Biochemist: The target is a phage tail fiber assembly protein from Enterobacterales: MSYFYSKATGGFYLESMKNEYEEWPADVVLVSDSDYEQLFSGQDKGEIITADANGYPILSDQPEPTHDELIAEAEAKRSELMLEATQTIATLQDALDLEMATDDEKSQLVEWKKYRVLVSRIDTADAPGISWPEYPG

The starting minibinder is: SIAYEFLRFARDFSLKYELSPLLRPAFFNARNVVNAYLRDGGKLSKDSEKMYKIVVKTLDKIEPYIPEEQREDYLKFKRMFKDFYKDATQ

Co-folded model of the target and the binder:
């Protein structure tokens, strides 16, 4: 397979699909299969791909996230866990209200409510050292 | 975040399946768009918006050639990438 990289677009292109792309960049460079595999593997590990001075693709380390970025990620996680807990509790509560809840569902409702309380109290300023409550499901 | 969820799903997809040569450039480019967004503090550049469009067109073009055993996860990959773009351009 013949893989090409363009510094101008920041993208990889397959030669066999050349006519399927809207435009074939003028600055493409041929990437060896060995380098392509190393780039692919590095991206799996969270490294980013940039061009060297010659326009050839290289791996670069992703910068360490700032404290503000770690807080933002923790806030997003807390919001997702709160939403999931709230939706799960609503269904279990409906079953209880309709006298359809099994003993297991009654027990799960208590555990999900405890979980939601603990999640709501997470101080995201403690990121990245947050101890997230154990998932009840 | 949608960006981190996409990257996690993409990594799991690439570890689960042997990606066809047709799919690999689109996979690279999609992850590069999302990584650049994160590196730039949650900002999607005009160059990344252009690359997004190229990737989506490529994914649509190769969809008939995706192996049946990968198809459900492939469609989820494409959907999550589009969801990322929608969120990033709010």
């Amino acid at each position: 397979m013949s893989y090409f990289y363009s510094k101008a677009t920041g993208g990889f292109y397959l030669e066999s699909m050349k006519n399927e792309y809207e435009e074939w960049p003028a600055d493409v460079v041929l990437v060896s299969d060995s380098d392509y595999e190393q780039l692919f593997s590095g991206q799996d590990k969270g490294e980013i791909i940039t061009a060297d001075a010659n326009g050839y693709p290289i791996l670069s380390d992703q910068p360490e996230p700032t404290h503000d970025e770690l807080i933002a990620e923790a806030e997003a996680k807390r919001s997702e866990l709160m939403l999931e807990a709230t939706q799960t509790i609503a269904t279990l509560q409906d079953a209880l209200d309709l006298e359809m809840a099994t003993d297991d569902e009654k027990s799960q409702l208590v555990e999900w409510k405890k979980y939601r309380v603990l999640v709501s109290r997470i101080d995201t300023a403690d990121a990245p050292g947050i101890s997230w409550p154990e998932y009840p499901g | 975040s949608i960006a981190y969820e996409f990257l996690r799903f993409a990594r799991d997809f690439s570890l689960k399946y042997e990606l066809s040569p047709l799919l690999r450039p689109a996979f690279f480019n999609a992850r590069n768009v999302v990584n650049a967004y994160l590196r730039d503090g949650g900002k999607l550049s005009k160059d990344s918006e252009k690359m997004y469009k190229i990737v989506v067109k490529t994914l649509d073009k190769i969809e008939p050639y995706i192996p049946e055993e990968q198809r459900e996860d492939y469609l989820k990959f494409k959907r999550m990438f589009k969801d990322f773009y929608k969120d990033a351009t709010q």

Structural biologist: Every structure and outcome here is a computed prediction, with no confirmation by experiment.

Biochemist: How does the binder mutation p.Glu5Lys change affinity for the target?

Structural biologist: It is predicted to leave it about unchanged. Glu5, in helix 1, has no consistent partner. Lysine forms a salt bridge with target Glu80 to no evident benefit, so the starting design remains the current lead.

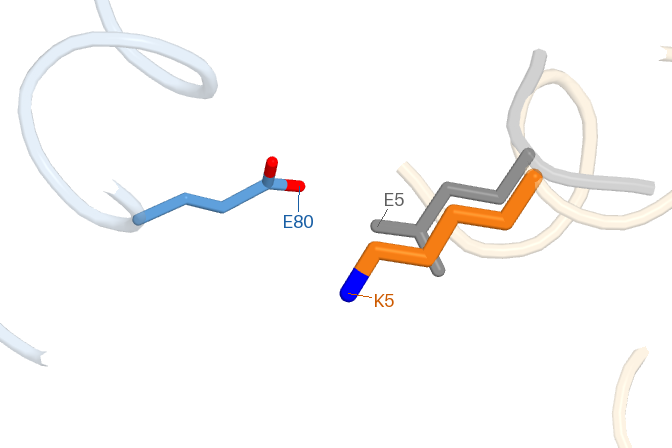
The p.Glu5Lys site, with the old side chain gray, the new one orange and target Glu80 blue. Dashes in these pictures mark polar contacts in a single prediction; some don't hold up in repeat predictions, and the text doesn't count them.

Biochemist: Does p.Asn32Trp make the binder less effective?

Structural biologist: Yes, predicted binding is weaker. Asn32, in helix 2, hydrogen-bonds to the backbone of target Gly10. A bulky indole may not fit there, but the mutant cannot be placed reliably, so its contacts are unknown.

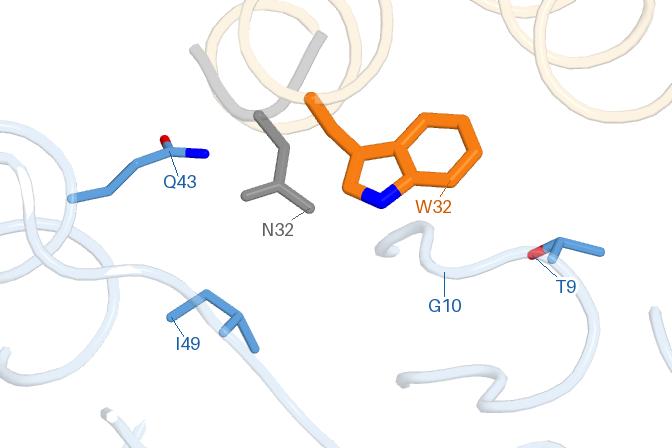
The p.Asn32Trp site with target Thr9, Gly10, Gln43 and Ile49.

Biochemist: Can I order p.Tyr4Arg without worrying about losing binding?

Structural biologist: Binding is expected to hold steady. Tyr4, in helix 1, makes no lasting contact, whereas arginine lies against target Pro65 and pairs with Glu69. Again an added salt bridge brings no advantage, and Tyr4 stays.

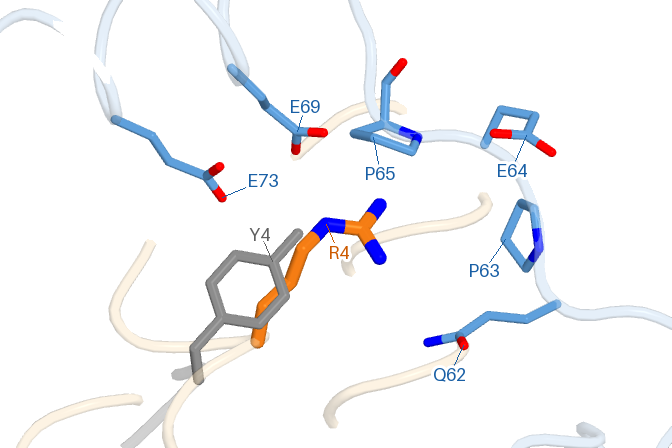
The p.Tyr4Arg site with target residues including Pro65 and Glu69.

Biochemist: Would the p.Asn29Glu mutant bind less well than the current lead?

Structural biologist: Yes, far less well in the prediction. Asn29, in helix 2, rests on target Gly11 and Phe12 and hydrogen-bonds to the Phe12 backbone. The mutant has no dependable placement, but glutamate plausibly suffers from bringing a charge and no hydrogen-bond donor to that strand.

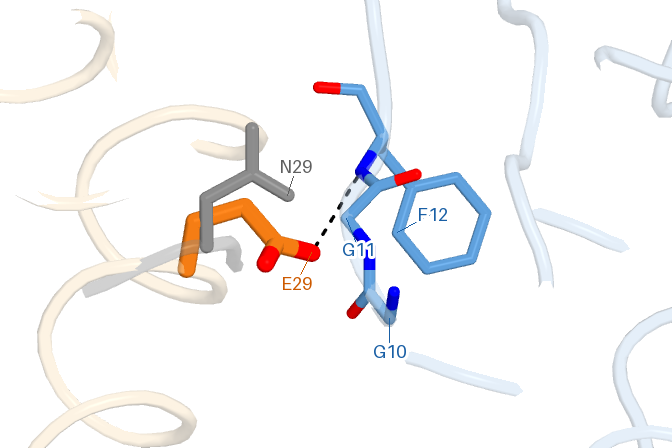
The p.Asn29Glu site with target Gly10, Gly11 and Phe12.

Biochemist: Is p.Arg31Phe predicted to be the better binder?

Structural biologist: No, it is predicted to be worse. Arg31, in helix 2, touches and hydrogen-bonds to target Gln43 and forms a salt bridge with Asp44. A phenyl ring can supply neither polar interaction, which may explain the drop, though how this mutant sits is uncertain.

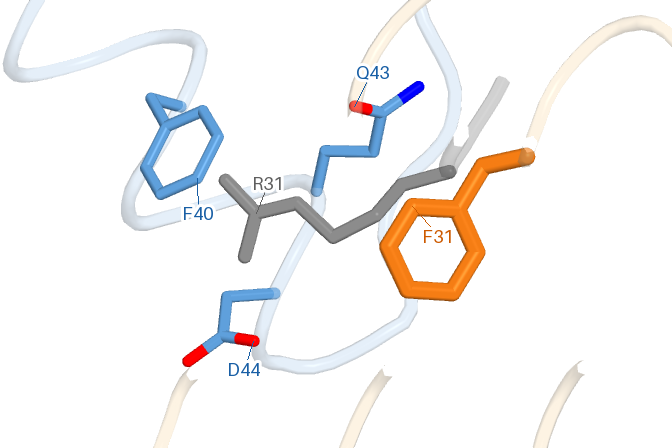
The p.Arg31Phe site with target Phe40, Gln43 and Asp44.

Biochemist: Relative to the current lead, is p.Phe28Ile tighter or looser?

Structural biologist: Tighter, as modelled, and it becomes the current lead. Phe28, in helix 2, sits among target Phe12, Tyr36, Leu39, Phe40, Gln43 and Ile49. Isoleucine keeps all the hydrophobic partners, losing only Gln43 in this model. The smaller, branched side chain probably fits the patch more comfortably.

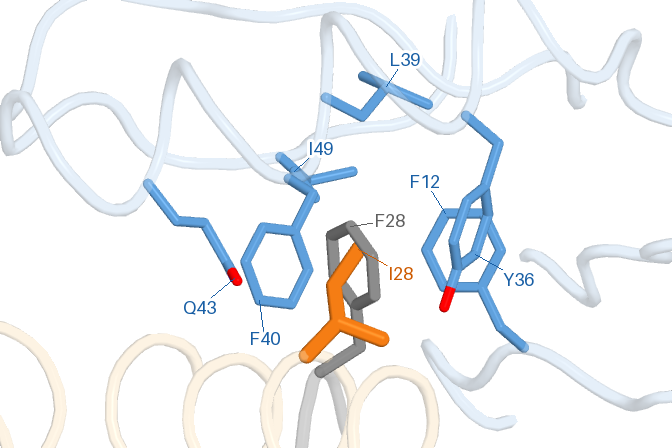
The p.Phe28Ile site with target Phe12, Tyr36, Leu39, Phe40, Gln43 and Ile49.

Biochemist: What does p.Asn29Trp do to affinity?

Structural biologist: Predicted affinity hardly moves, so Asn29 stays. Tryptophan trades the backbone hydrogen bond at target Phe12 for one at Gly10 and lies along Gly10, Gly11 and Tyr13. The binder shifts, gaining packing through its Leu22, Arg24 and Pro25 but losing hydrogen bonds from Arg11, Ser14 and Asn32. These changes may cancel out.

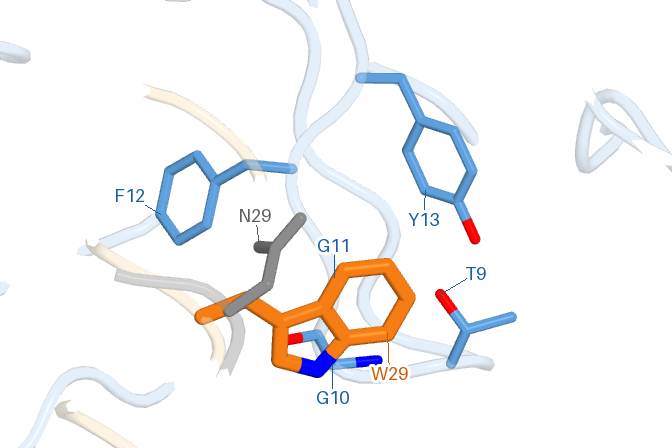
The p.Asn29Trp site with target Gly10, Gly11, Phe12 and Tyr13.

Biochemist: Does p.Ala36Arg render the binder less effective?

Structural biologist: No, it is predicted to bind more effectively, and it joins Ile28 in the current lead. Ala36, in helix 2, has no regular partner, while arginine reaches target Ile48 and hydrogen-bonds to the Ile49 backbone. That reach may help, but the binder also moves: its Arg31 gains a hydrogen bond to the target's Phe40 backbone while other hydrogen bonds disappear.

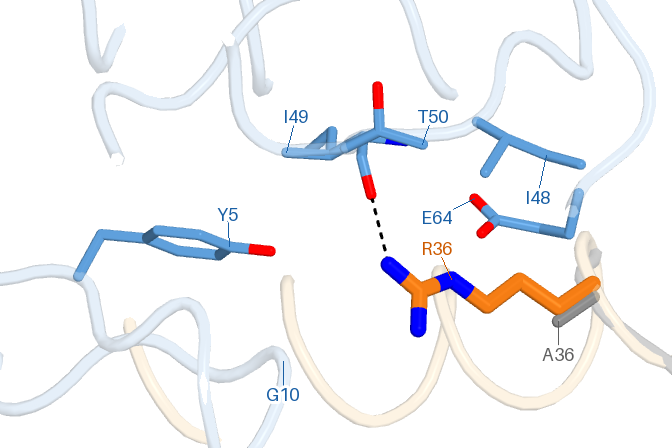
The p.Ala36Arg site with target Ile48 and Ile49, the old binder overlaid on the new pose.

Biochemist: Could I order p.Ile28Tyr without risking binding?

Structural biologist: No, predicted binding drops sharply. Tyrosine still meets target Phe12, Phe40, Gln43 and Ile49, but loses isoleucine's contacts with Tyr36 and Leu39 as the binder repositions. The patch seems to suit a large ring less well, especially one carrying a hydroxyl.

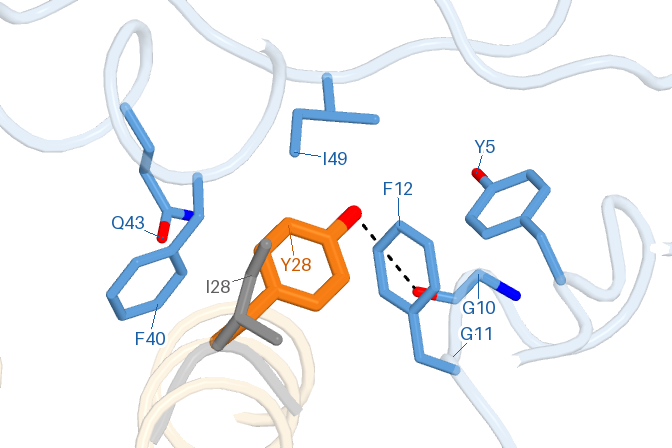
The p.Ile28Tyr site with target Phe12, Phe40, Gln43 and Ile49, the old binder overlaid on the new pose.

Biochemist: Would p.Met51Tyr bind less well than the current lead?

Structural biologist: Yes, much less well, as computed. Met51, in helix 3, lies against target Thr9 and Gly11; tyrosine meets Thr9 and Gly10. Flexible methionine may follow this surface better, but binder Lys50 and Ile54 actually gain contacts, so the size of the loss is unexplained.

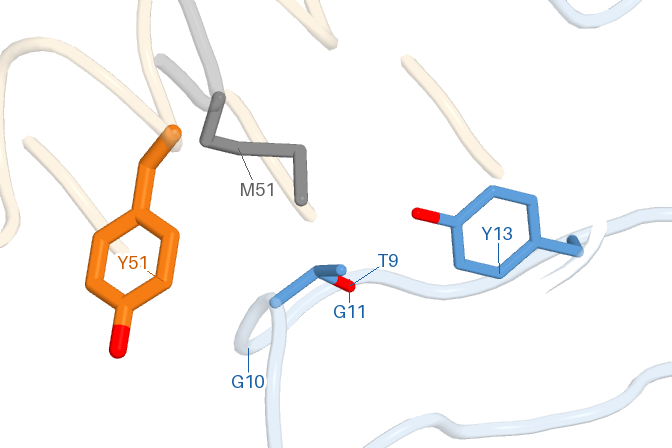
The p.Met51Tyr site with target Thr9, Gly10, Gly11 and Tyr13.

Biochemist: Is the p.Pro25Leu mutant predicted to bind better?

Structural biologist: Yes, predicted far better, and it becomes the current lead, retaining Ile28 and Arg36. Pro25, in helix 2, touches target Tyr3, Phe12 and Leu14; leucine keeps Tyr3 and Phe12. It may cover those rings better, and it restores the backbone NH that proline lacks, perhaps steadying the helix. The binder also resettles, giving up some packing while its Ser14 and Asn32 hydrogen-bond to target Asp44 and Gly10, respectively.

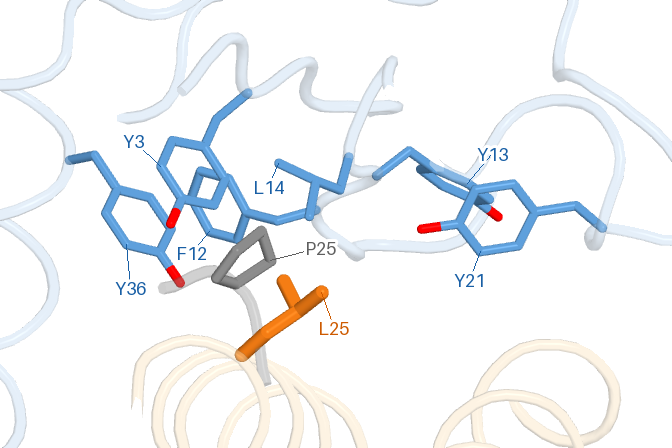
The p.Pro25Leu site with target Tyr3, Phe12 and Leu14.

Biochemist: Is p.Lys57Met a tighter or looser binder than that lead?

Structural biologist: Neither; modelled affinity is similar, and Lys57 stays. In the current lead this helix 3 lysine has no stable partner. Methionine nestles against target Met17 and Tyr21, but the extra hydrophobic contact brings no apparent reward.

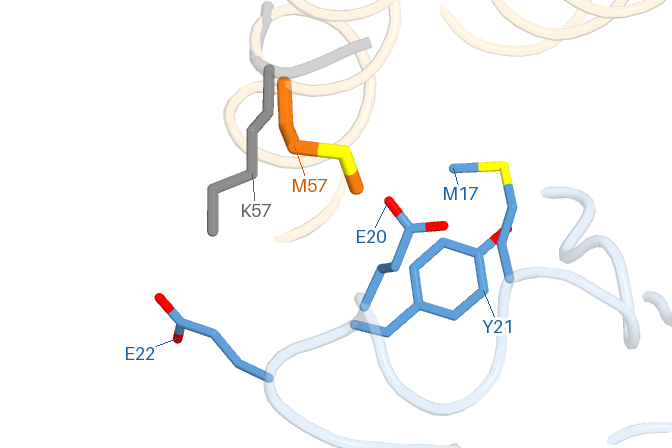
The p.Lys57Met site with target Met17, Glu20, Tyr21 and Glu22.

Biochemist: How does p.Asn29Phe affect affinity?

Structural biologist: It is predicted to lower it greatly. Phenylalanine touches target Gly11 and Tyr13 but forfeits asparagine's hydrogen bond to the Phe12 backbone. Size alone seems an unlikely cause, since an earlier lead tolerates tryptophan. Asparagine and tryptophan side chains can both donate a hydrogen bond, whereas phenylalanine and glutamate cannot.

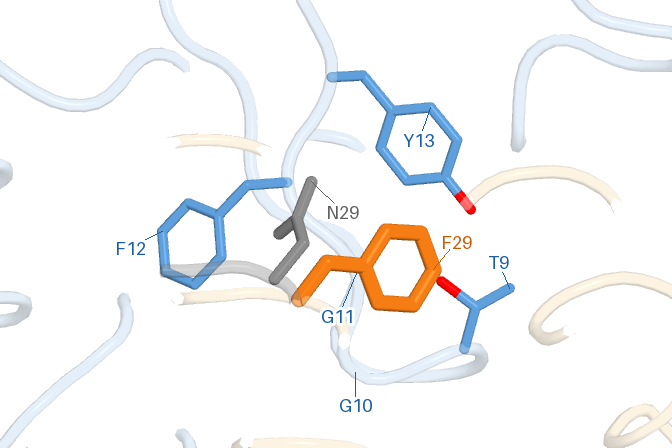
The p.Asn29Phe site with target Gly11, Phe12 and Tyr13.

Biochemist: Does p.Leu38Met make binding less effective?

Structural biologist: No, it is expected to be about equally effective. Neither side chain engages the target consistently from this helix 2 position, and Leu38 is kept.

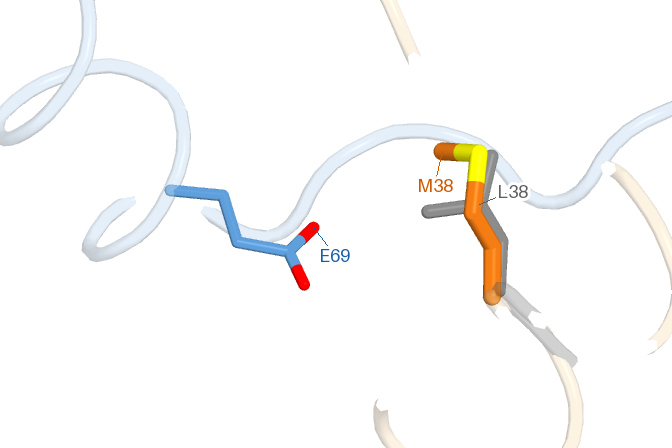
The p.Leu38Met site with target Glu69.

Biochemist: Can I order p.Leu15Val and expect to keep binding?

Structural biologist: Yes, predicted binding holds. Leu15, in helix 1, leans on target Asp44, and the shorter valine loses that contact. It appears dispensable, though the current lead stays as it is.

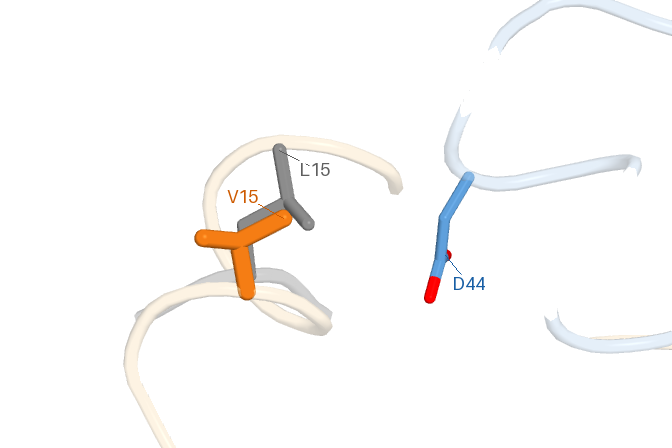
The p.Leu15Val site with target Asp44.

Biochemist: Would p.Ile28Lys bind less well than the current lead?

Structural biologist: Yes, less well by prediction. Lysine keeps most of isoleucine's packing and adds a hydrogen bond to the target's Tyr36 backbone, but loses target Leu39. Binder Phe27 also loses its contact with target Phe40. Placing a charge in this hydrophobic patch probably costs more than the new bond returns.

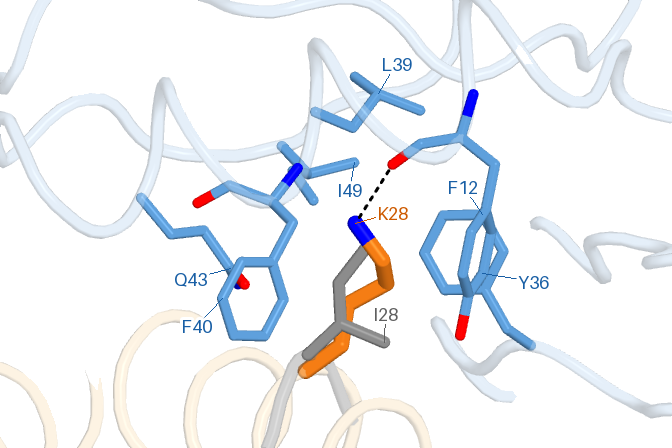
The p.Ile28Lys site with target Phe12, Tyr36, Leu39, Phe40 and Ile49.

Biochemist: Is p.Ile2Glu predicted to be the better binder?

Structural biologist: No, it is predicted to be comparable, so Ile2 remains. Neither residue makes a persistent target contact from the start of helix 1.

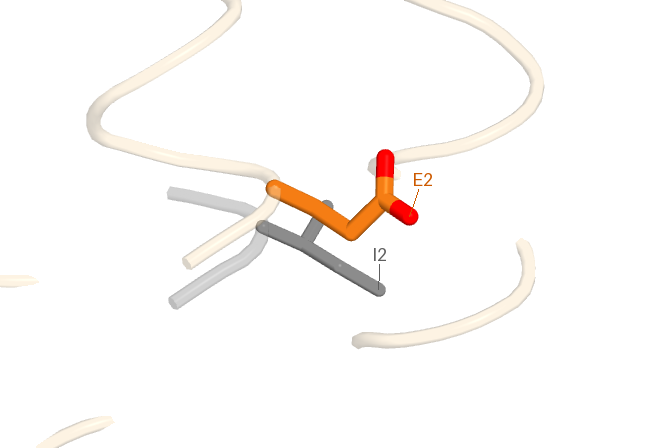
The p.Ile2Glu site, with no target residue near enough to draw.

Biochemist: Which design comes out best overall?

Structural biologist: The one combining p.Pro25Leu, p.Phe28Ile and p.Ala36Arg. It has a confidently modelled interface and is predicted to bind far better than the start: SIAYEFLRFARDFSLKYELSPLLRLAFINARNVVNRYLRDGGKLSKDSEKMYKIVVKTLDKIEPYIPEEQREDYLKFKRMFKDFYKDATQ

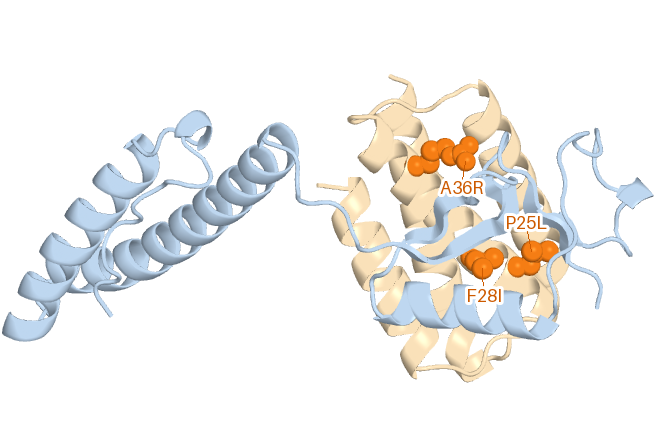
The final complex, with the target pale blue, the binder pale orange and the changed side chains as orange spheres.

Biochemist: So what does this target want from a binder?

Structural biologist: The predictions favor an interface carried by binder helix 2, with aliphatic side chains at its center: Leu25 against target Tyr3 and Phe12, and Ile28 among target Phe12, Tyr36, Leu39, Phe40 and Ile49.

Around these, they favor hydrogen-bond donors. Binder Asn29 and Asn32 meet the target backbone at Phe12 and Gly10, and binder Arg31 engages target Gln43 and Asp44. Binder Arg36 also reaches target backbone, although its partners vary, being Lys7 and Ala8 in the final model.

They disfavor proline at binder position 25, aromatic rings or lysine at 28, and side chains without a donor at 29, as well as the aromatic replacements tried at 31, 32 and 51. The mutations at 2, 4, 5, 15, 38 and 57 make little predicted difference, even when they add a contact.